# Reading substitutions in a minibinder against D,D-heptose 1,7-bisphosphate phosphatase

An arginine with phenylalanines for neighbours is the most distinctive residue of this site, where helices lie beside an exposed β-strand edge. The target is D,D-heptose 1,7-bisphosphate phosphatase from a Gammaproteobacteria bacterium, and the binder has 67 residues. All structures and binding effects here come from computation, not experiment.

Target sequence: MSLPLWQTLPVRWVLLDRDGVINHDSSEYVRSADQWRPIDGSIEAMARLYAAGCKLAVVTNQSGIGRNYYGRSELFAMHRKMATLLARQGAQVEAVLFCPHLADADCDCRKPAAGMLHRVMNCFGFSADQAVLVGDAERDLAAAAEVDINGVRVGDAGDYPTLAEWVDRLLGITQ

Starting binder: MSEELKKIEEKVLKVIKELGISEDNSENSKEFEDDKFKYSFYVSDGILFIYVKDKDGQEEQYIKRLK

Predicted complex (target, then binder):
């Protein structure tokens, strides 16, 4: 990045993958709110972004729904848990967009396809240069590139080990 | 926010006010439908959740703190 996003745009959108960014991922899928466990520092990092004037949205592949491992009621319970944790710190996400489809479905929404990114940009009326997408996988970066949104990769294969470390670099380390 | 989604939010907020909803109402969820959208909502711990599915199958949940 040539400049930090928040220094060059009047309204900043941070689009977030869920699993491996906000909460711990699972090879057995995250199937309930009890299994949805925030990565240390992720909720605080989201709250710091919000306090800095960013708006937040989650854009997530949830193929466990298509596999019948859990349904929308279980997914929405996870959203309530996340929203409650954020609200305790004075923050919120504006929306969660999700794709319930299997990898072999011919849909437009499953990342690396960009359908959910097109949707959130249209719903909230922001352009690609006003946003960044933070994900933990190549499919996230590919979806972002399709719509010209700058991508940030976190995790073992990313430029930052966690969302919190990226936010520290973006906004400075808190005491 | 798009004009269509603003209208959905306004309708939902009006229903919340008229019914005095202030707590989790998932068992009392109401579903609405027009020519473009299916949507429903609930309130939990002072937070409004609006589930929207459009006719093309796109799904999202909008979240708004009421307090």

That arginine is target R72, which meets binder Y51 and E59. The binder's third strand pairs with the target's edge through backbone hydrogen bonds, its first two strands cover the target helix carrying F76 and R80, and its N-terminus rests on target C123 and F124. Each mutant is built on and compared with the reference, meaning the best design so far.

## Y42F+Y51G

Binder Y42, on strand 1, lies against target R80 and hydrogen-bonds to it. Y51, on strand 2, hydrogen-bonds to target R72 and touches F76. The Y42F+Y51G mutant should bind the target far less avidly than the reference.

F42 contacts target F76 and R80, while G51 makes no lasting contact. Glycine removes a ring and generally destabilizes strands, a plausible cause, though this pair alone cannot separate the effects. The starting design remains the reference.

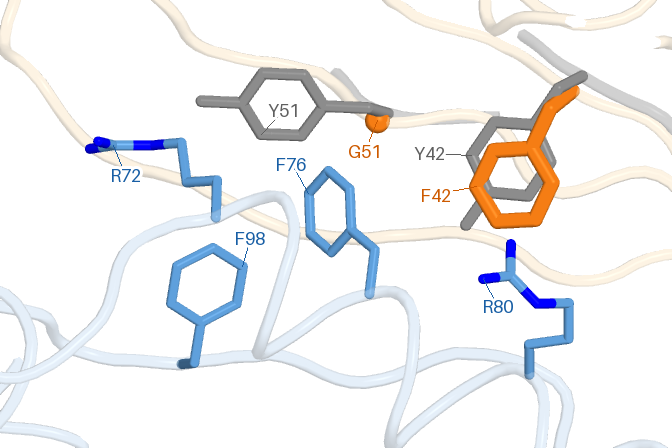
Y42F+Y51G near target R72, F76, R80 and F98, with old side chains gray, new ones orange and target residues blue. Here and below, any dashes link polar atoms that lie close in one sampled model; the description keeps to bonds found in a majority of the models.

## R65K

Binder R65, on strand 3, touches target A87, G90 and Q92, with hydrogen bonds to G90 and Q92. R65K likely makes the binder neither tighter nor looser than the reference.

K65 only grazes target G90, A91 and Q92, suggesting that the arginine's contacts at this end add little. The substitution is not kept.

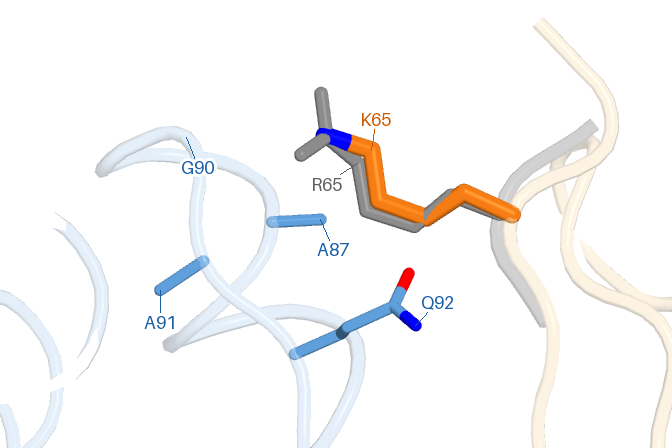
R65K beside target A87, G90, A91 and Q92.

## Y62M+R65L

Binder Y62, on strand 3, rests on target A95 and F124, while R65 reaches the loop around target G90. If we introduce Y62M+R65L, we should see much looser binding.

The mutant has no reliable modelled placement. Losing the aromatic ring may be the problem, but the leucine could also contribute. Both substitutions are dropped.

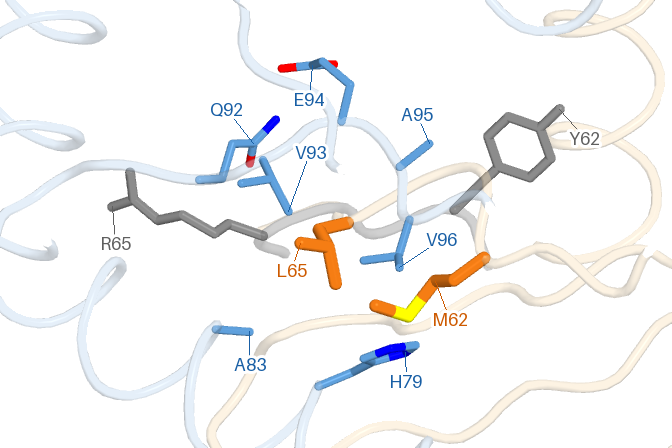
Y62M+R65L laid onto the reference pose, near target H79, A83 and Q92 through V96.

## Q58N+E60S

On strand 3, binder Q58 only brushes target C109, G115, M116 and R119. E60 touches target L97 and forms a salt bridge with R119. Once Q58N+E60S is introduced, the design is predicted to become a tighter binder.

N58 lies against target R119 and hydrogen-bonds to it, S60 keeps the L97 contact, and binder Y62 now reaches target C123. The shorter polar side chains may fit well enough to outweigh the lost salt bridge, although neither can be credited alone. This mutant becomes the reference.

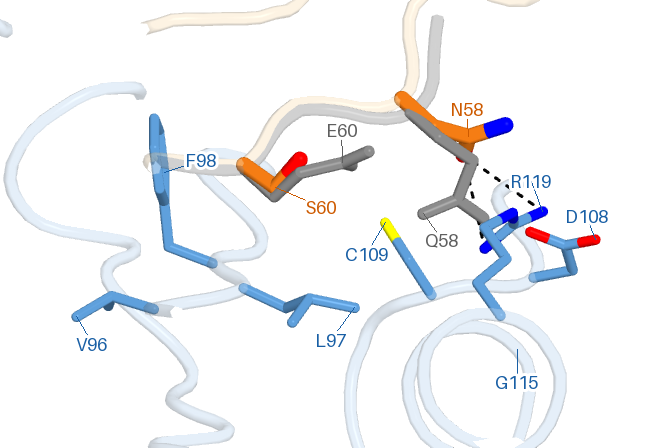
Q58N+E60S with target V96, L97, F98, C109 and R119.

## K14E

Binder K14 sits in helix 1 and has no persistent target contact. With K14E, the complex is expected to hold together about as before.

E14 also stays clear of the target, which probably explains why the charge reversal is tolerated. The reference keeps K14.

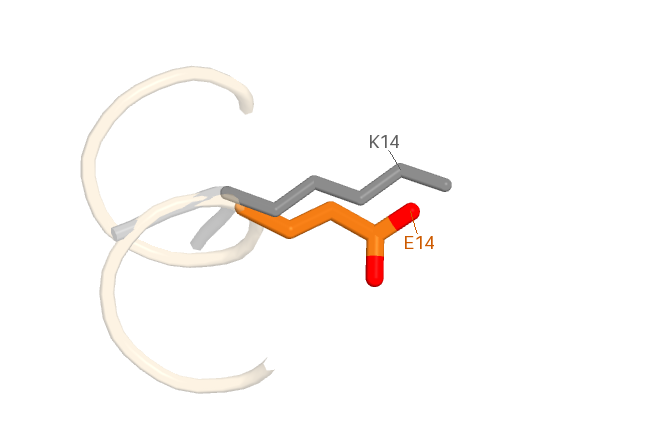
K14E, with no target residue near enough to draw.

## E59K

Binder E59, on strand 3, forms a salt bridge with target R72 and leans on F98. The E59K mutant's predicted affinity is far lower than that of the reference.

No dependable bound arrangement emerges. A likely reason is that lysine replaces attraction to target R72 with repulsion. E59 stays.

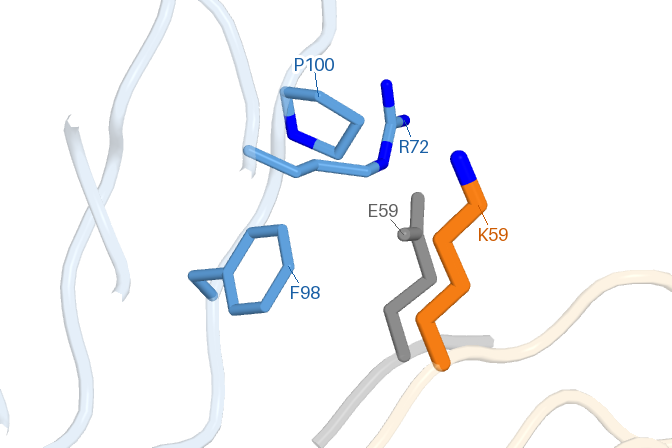
E59K laid onto the reference pose, beside target R72, F98 and P100.

## L5V+E59D

Binder L5, in helix 1, touches target C123, and E59 engages target R72 and F98. The L5V+E59D mutant should bind less avidly than the reference.

V5 contacts target C123 and F124, and D59 retains both the salt bridge and the F98 contact. Elsewhere, hydrogen bonds from binder S2 to target C123 and from binder N58 to target R119 disappear, though S60 gains one to R119. The shorter side chains may shift the binder unfavorably, and either could be responsible. Neither is kept.

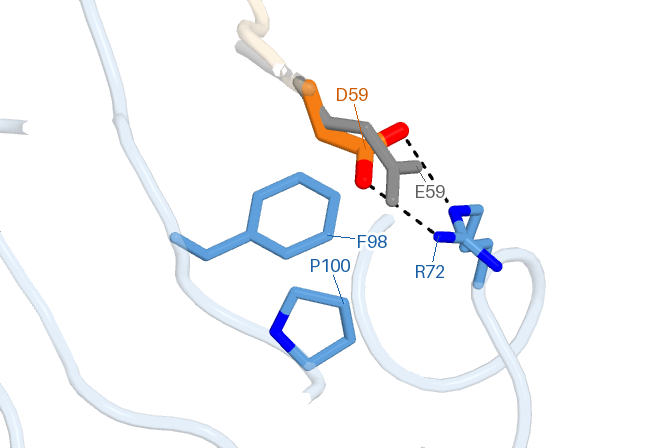
E59D with target R72, F98 and P100.

## L5E+E59V

The same binder positions change here: L5, against target C123, and E59, against target R72 and F98. L5E+E59V likely makes the design a far looser binder.

Its position on the target is uncertain. Glutamate brings charge to a nonpolar patch and valine cannot form a salt bridge, so both may hurt. The reference is unchanged.

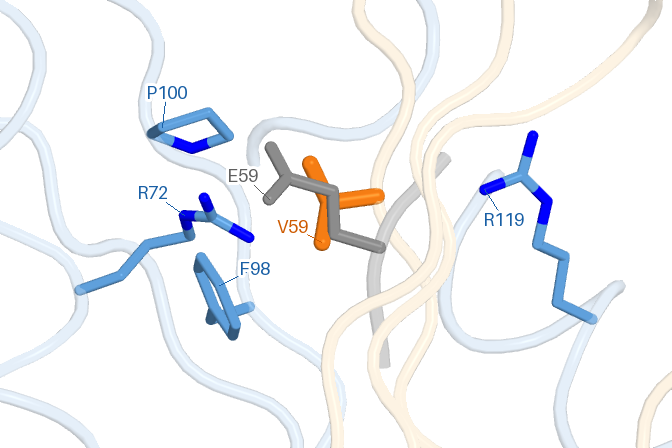
E59V with target R72, F98, P100 and R119.

## Y42F

In the current reference, binder Y42 lies against target R80 without a hydrogen bond. If we introduce Y42F alone, we should see tighter binding.

F42 contacts target F76 as well as R80. Binder F49 gains contact with target H79, and E59 regains a backbone hydrogen bond to target F98, while R65 loses its hydrogen bonds. Removing the hydroxyl probably lets the ring settle better against the helix. This also points to Y51G as the liability in Y42F+Y51G. Y42F joins the reference.

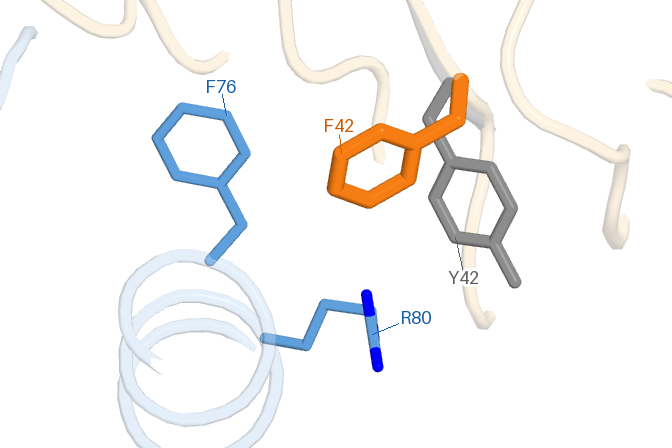
Y42F beside target F76 and R80.

## L5M+S60D

Binder L5 touches target C123, while S60 now only skims target V96, L97 and F98. Once L5M+S60D is introduced, the design is expected to become a weaker binder.

M5 keeps the C123 contact, and D60 touches target L97 and forms a salt bridge with R119. However, hydrogen bonds from binder D45, Y51 and E59 to target T84, R72 and F98, respectively, are lost. The salt bridge apparently does not compensate, though neither substitution is isolated. Both are discarded.

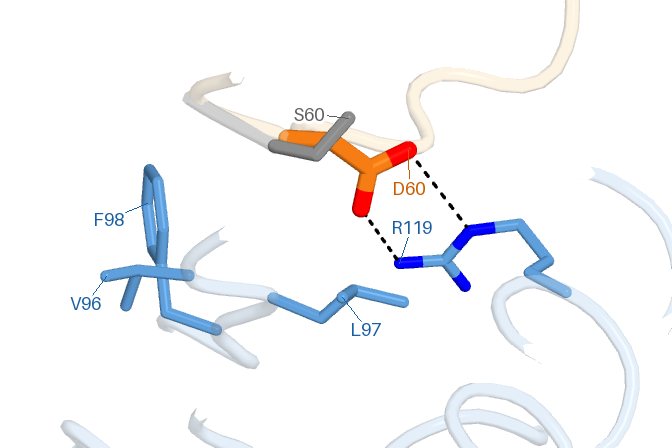
S60D with target V96, L97, F98 and R119.

## N25E

Binder N25 lies in a loop and makes no sustained target contact. With N25E, the modelled complex stays about as strong as before.

E25 finds no target partner either, so the added charge probably has little to act on. N25 is retained.

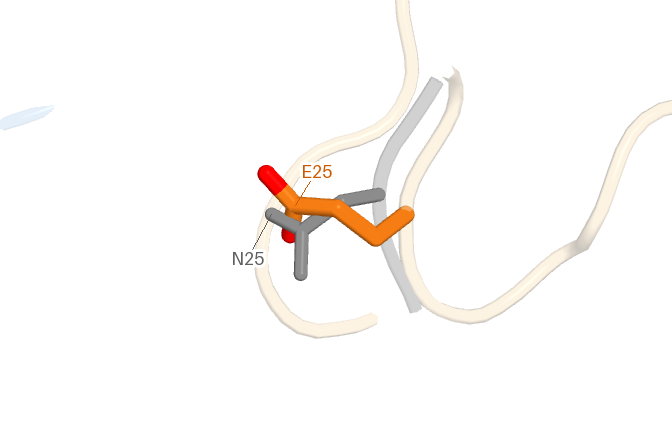
N25E, with no target residue within drawing distance.

## F32G

Binder F32 is another loop residue without a stable target contact. The F32G mutant's computed affinity is lower than the reference's.

G32 does not engage the target, so direct contacts cannot explain this. Removing the ring may loosen the binder's own fold, consistent with binder D45 and Y51 losing their hydrogen bonds to the target. F32 stays.

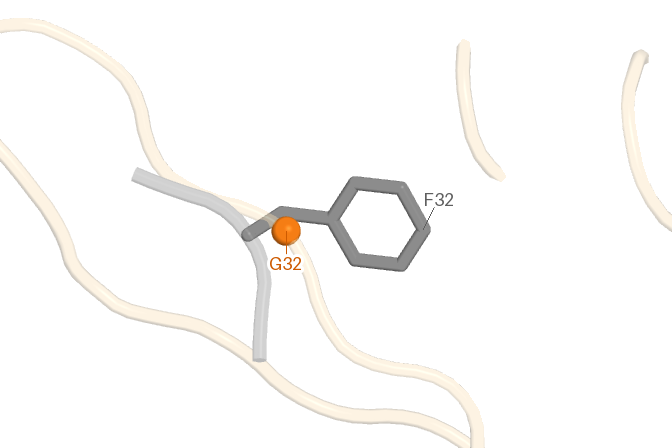
F32G, with no target residue close enough to show.

## E59I

Binder E59 pairs with target R72, rests on F98 and shares a backbone hydrogen bond with it. The E59I mutant should bind far less avidly than the reference.

No trustworthy pose results. Isoleucine suits strands and adds no positive charge, so the loss suggests that the carboxylate itself matters. The reference keeps its glutamate.

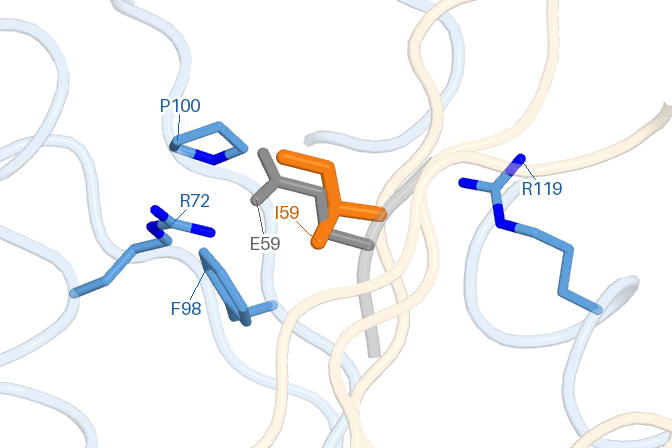
E59I with target R72, F98, P100 and R119.

## I63R

Binder I63, on strand 3, pairs through its backbone with target E94. I63R likely makes the design a much looser binder.

The mutant cannot be placed with confidence, and a backbone bond alone does not explain a side-chain preference. A long, charged arginine may fit poorly near target H79, M82, A83 and V96. I63 stays.

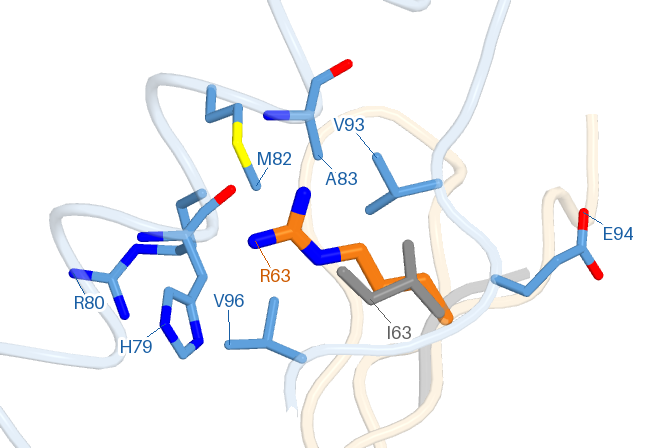
I63R laid onto the reference pose, near target H79, M82, A83, E94 and V96.

## D45H+Y62N

Binder D45, in a loop, hydrogen-bonds to target T84, and Y62 covers target A95, C123 and F124. If we introduce D45H+Y62N, we should see far looser binding.

The bound geometry is unresolved. As with Y62M+R65L, losing the ring is a plausible cause, but D45H may also cost the T84 bond. Neither is carried forward.

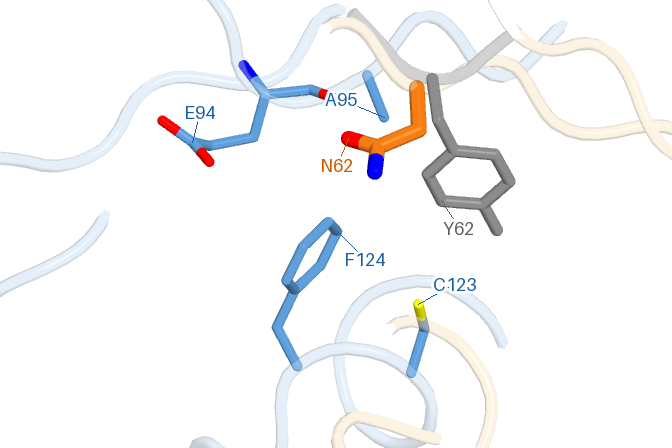
Y62N laid onto the reference pose, by target E94, A95, C123 and F124.

## F49L

Binder F49, on strand 2, sits against target H79, R80 and A83. Once F49L is introduced, the design is predicted to become a much weaker binder.

L49 still touches H79 and R80 but misses A83. Binder F42, S44 and D45 also lose their contacts with target F76, R80 and T84, respectively. The full ring seems to support packing along this helix in a way leucine cannot. F49 is retained.

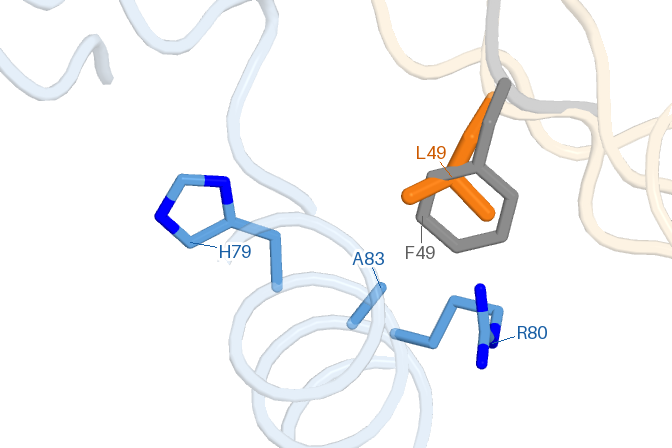
F49L against target H79, R80 and A83.

## D24N

Binder D24 sits in a loop with no regular target contact. The D24N mutant's predicted affinity is about the same as the reference's.

N24 also remains off the interface, so this charge probably matters little. The reference stands.

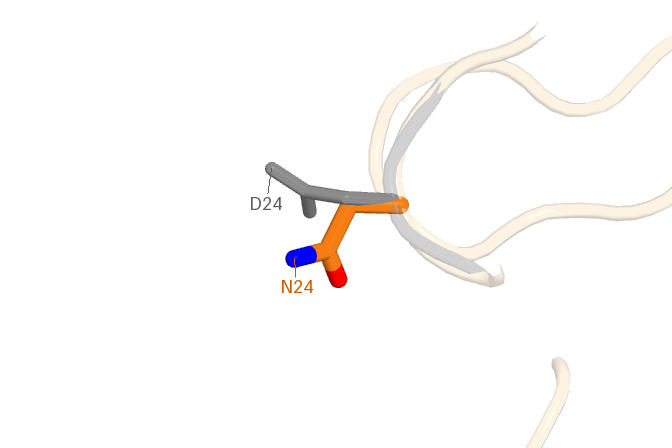
D24N, with no target residue near enough to appear.

## Y42F+Q58N+E60S in the whole complex

The best design overall carries Y42F+Q58N+E60S. It is predicted to bind more tightly than the starting design, and its interface is modelled with confidence.

Final binder: MSEELKKIEEKVLKVIKELGISEDNSENSKEFEDDKFKYSFFVSDGILFIYVKDKDGNESQYIKRLK

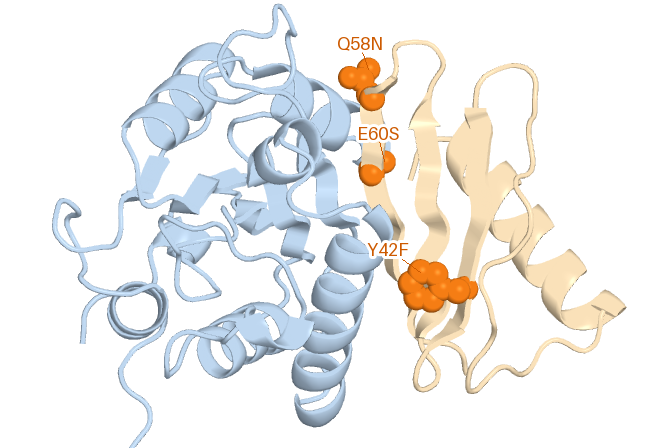
The whole final complex, with the target pale blue, the binder pale orange and the side chains of Y42F+Q58N+E60S as orange spheres.

## What this target wants from a binder

The predictions favor a strand that pairs binder E59, Q61 and I63 with the backbone of target F98, V96 and E94. Glutamate is the preferred side chain at 59, facing target R72, and even aspartate does worse when combined with L5V. Near target R119, the small neutral pair N58 and S60 is favored, and a salt bridge from position 60 appears unnecessary.

Aromatic rings flank that strand. Against the target's F76 to A83 stretch, the predictions prefer phenylalanine at binder 42 and 49, with Y51 reaching R72 and F98. Binder Y62 covers target A95, C123 and F124, though its importance is inferred only from paired substitutions.

They disfavor lysine or isoleucine at binder 59, arginine at 63, leucine at 49, and glycine in place of Y51 or F32, even though F32 lies off the interface. The charge changes at binder 14, 24 and 25, like R65K, make little predicted difference.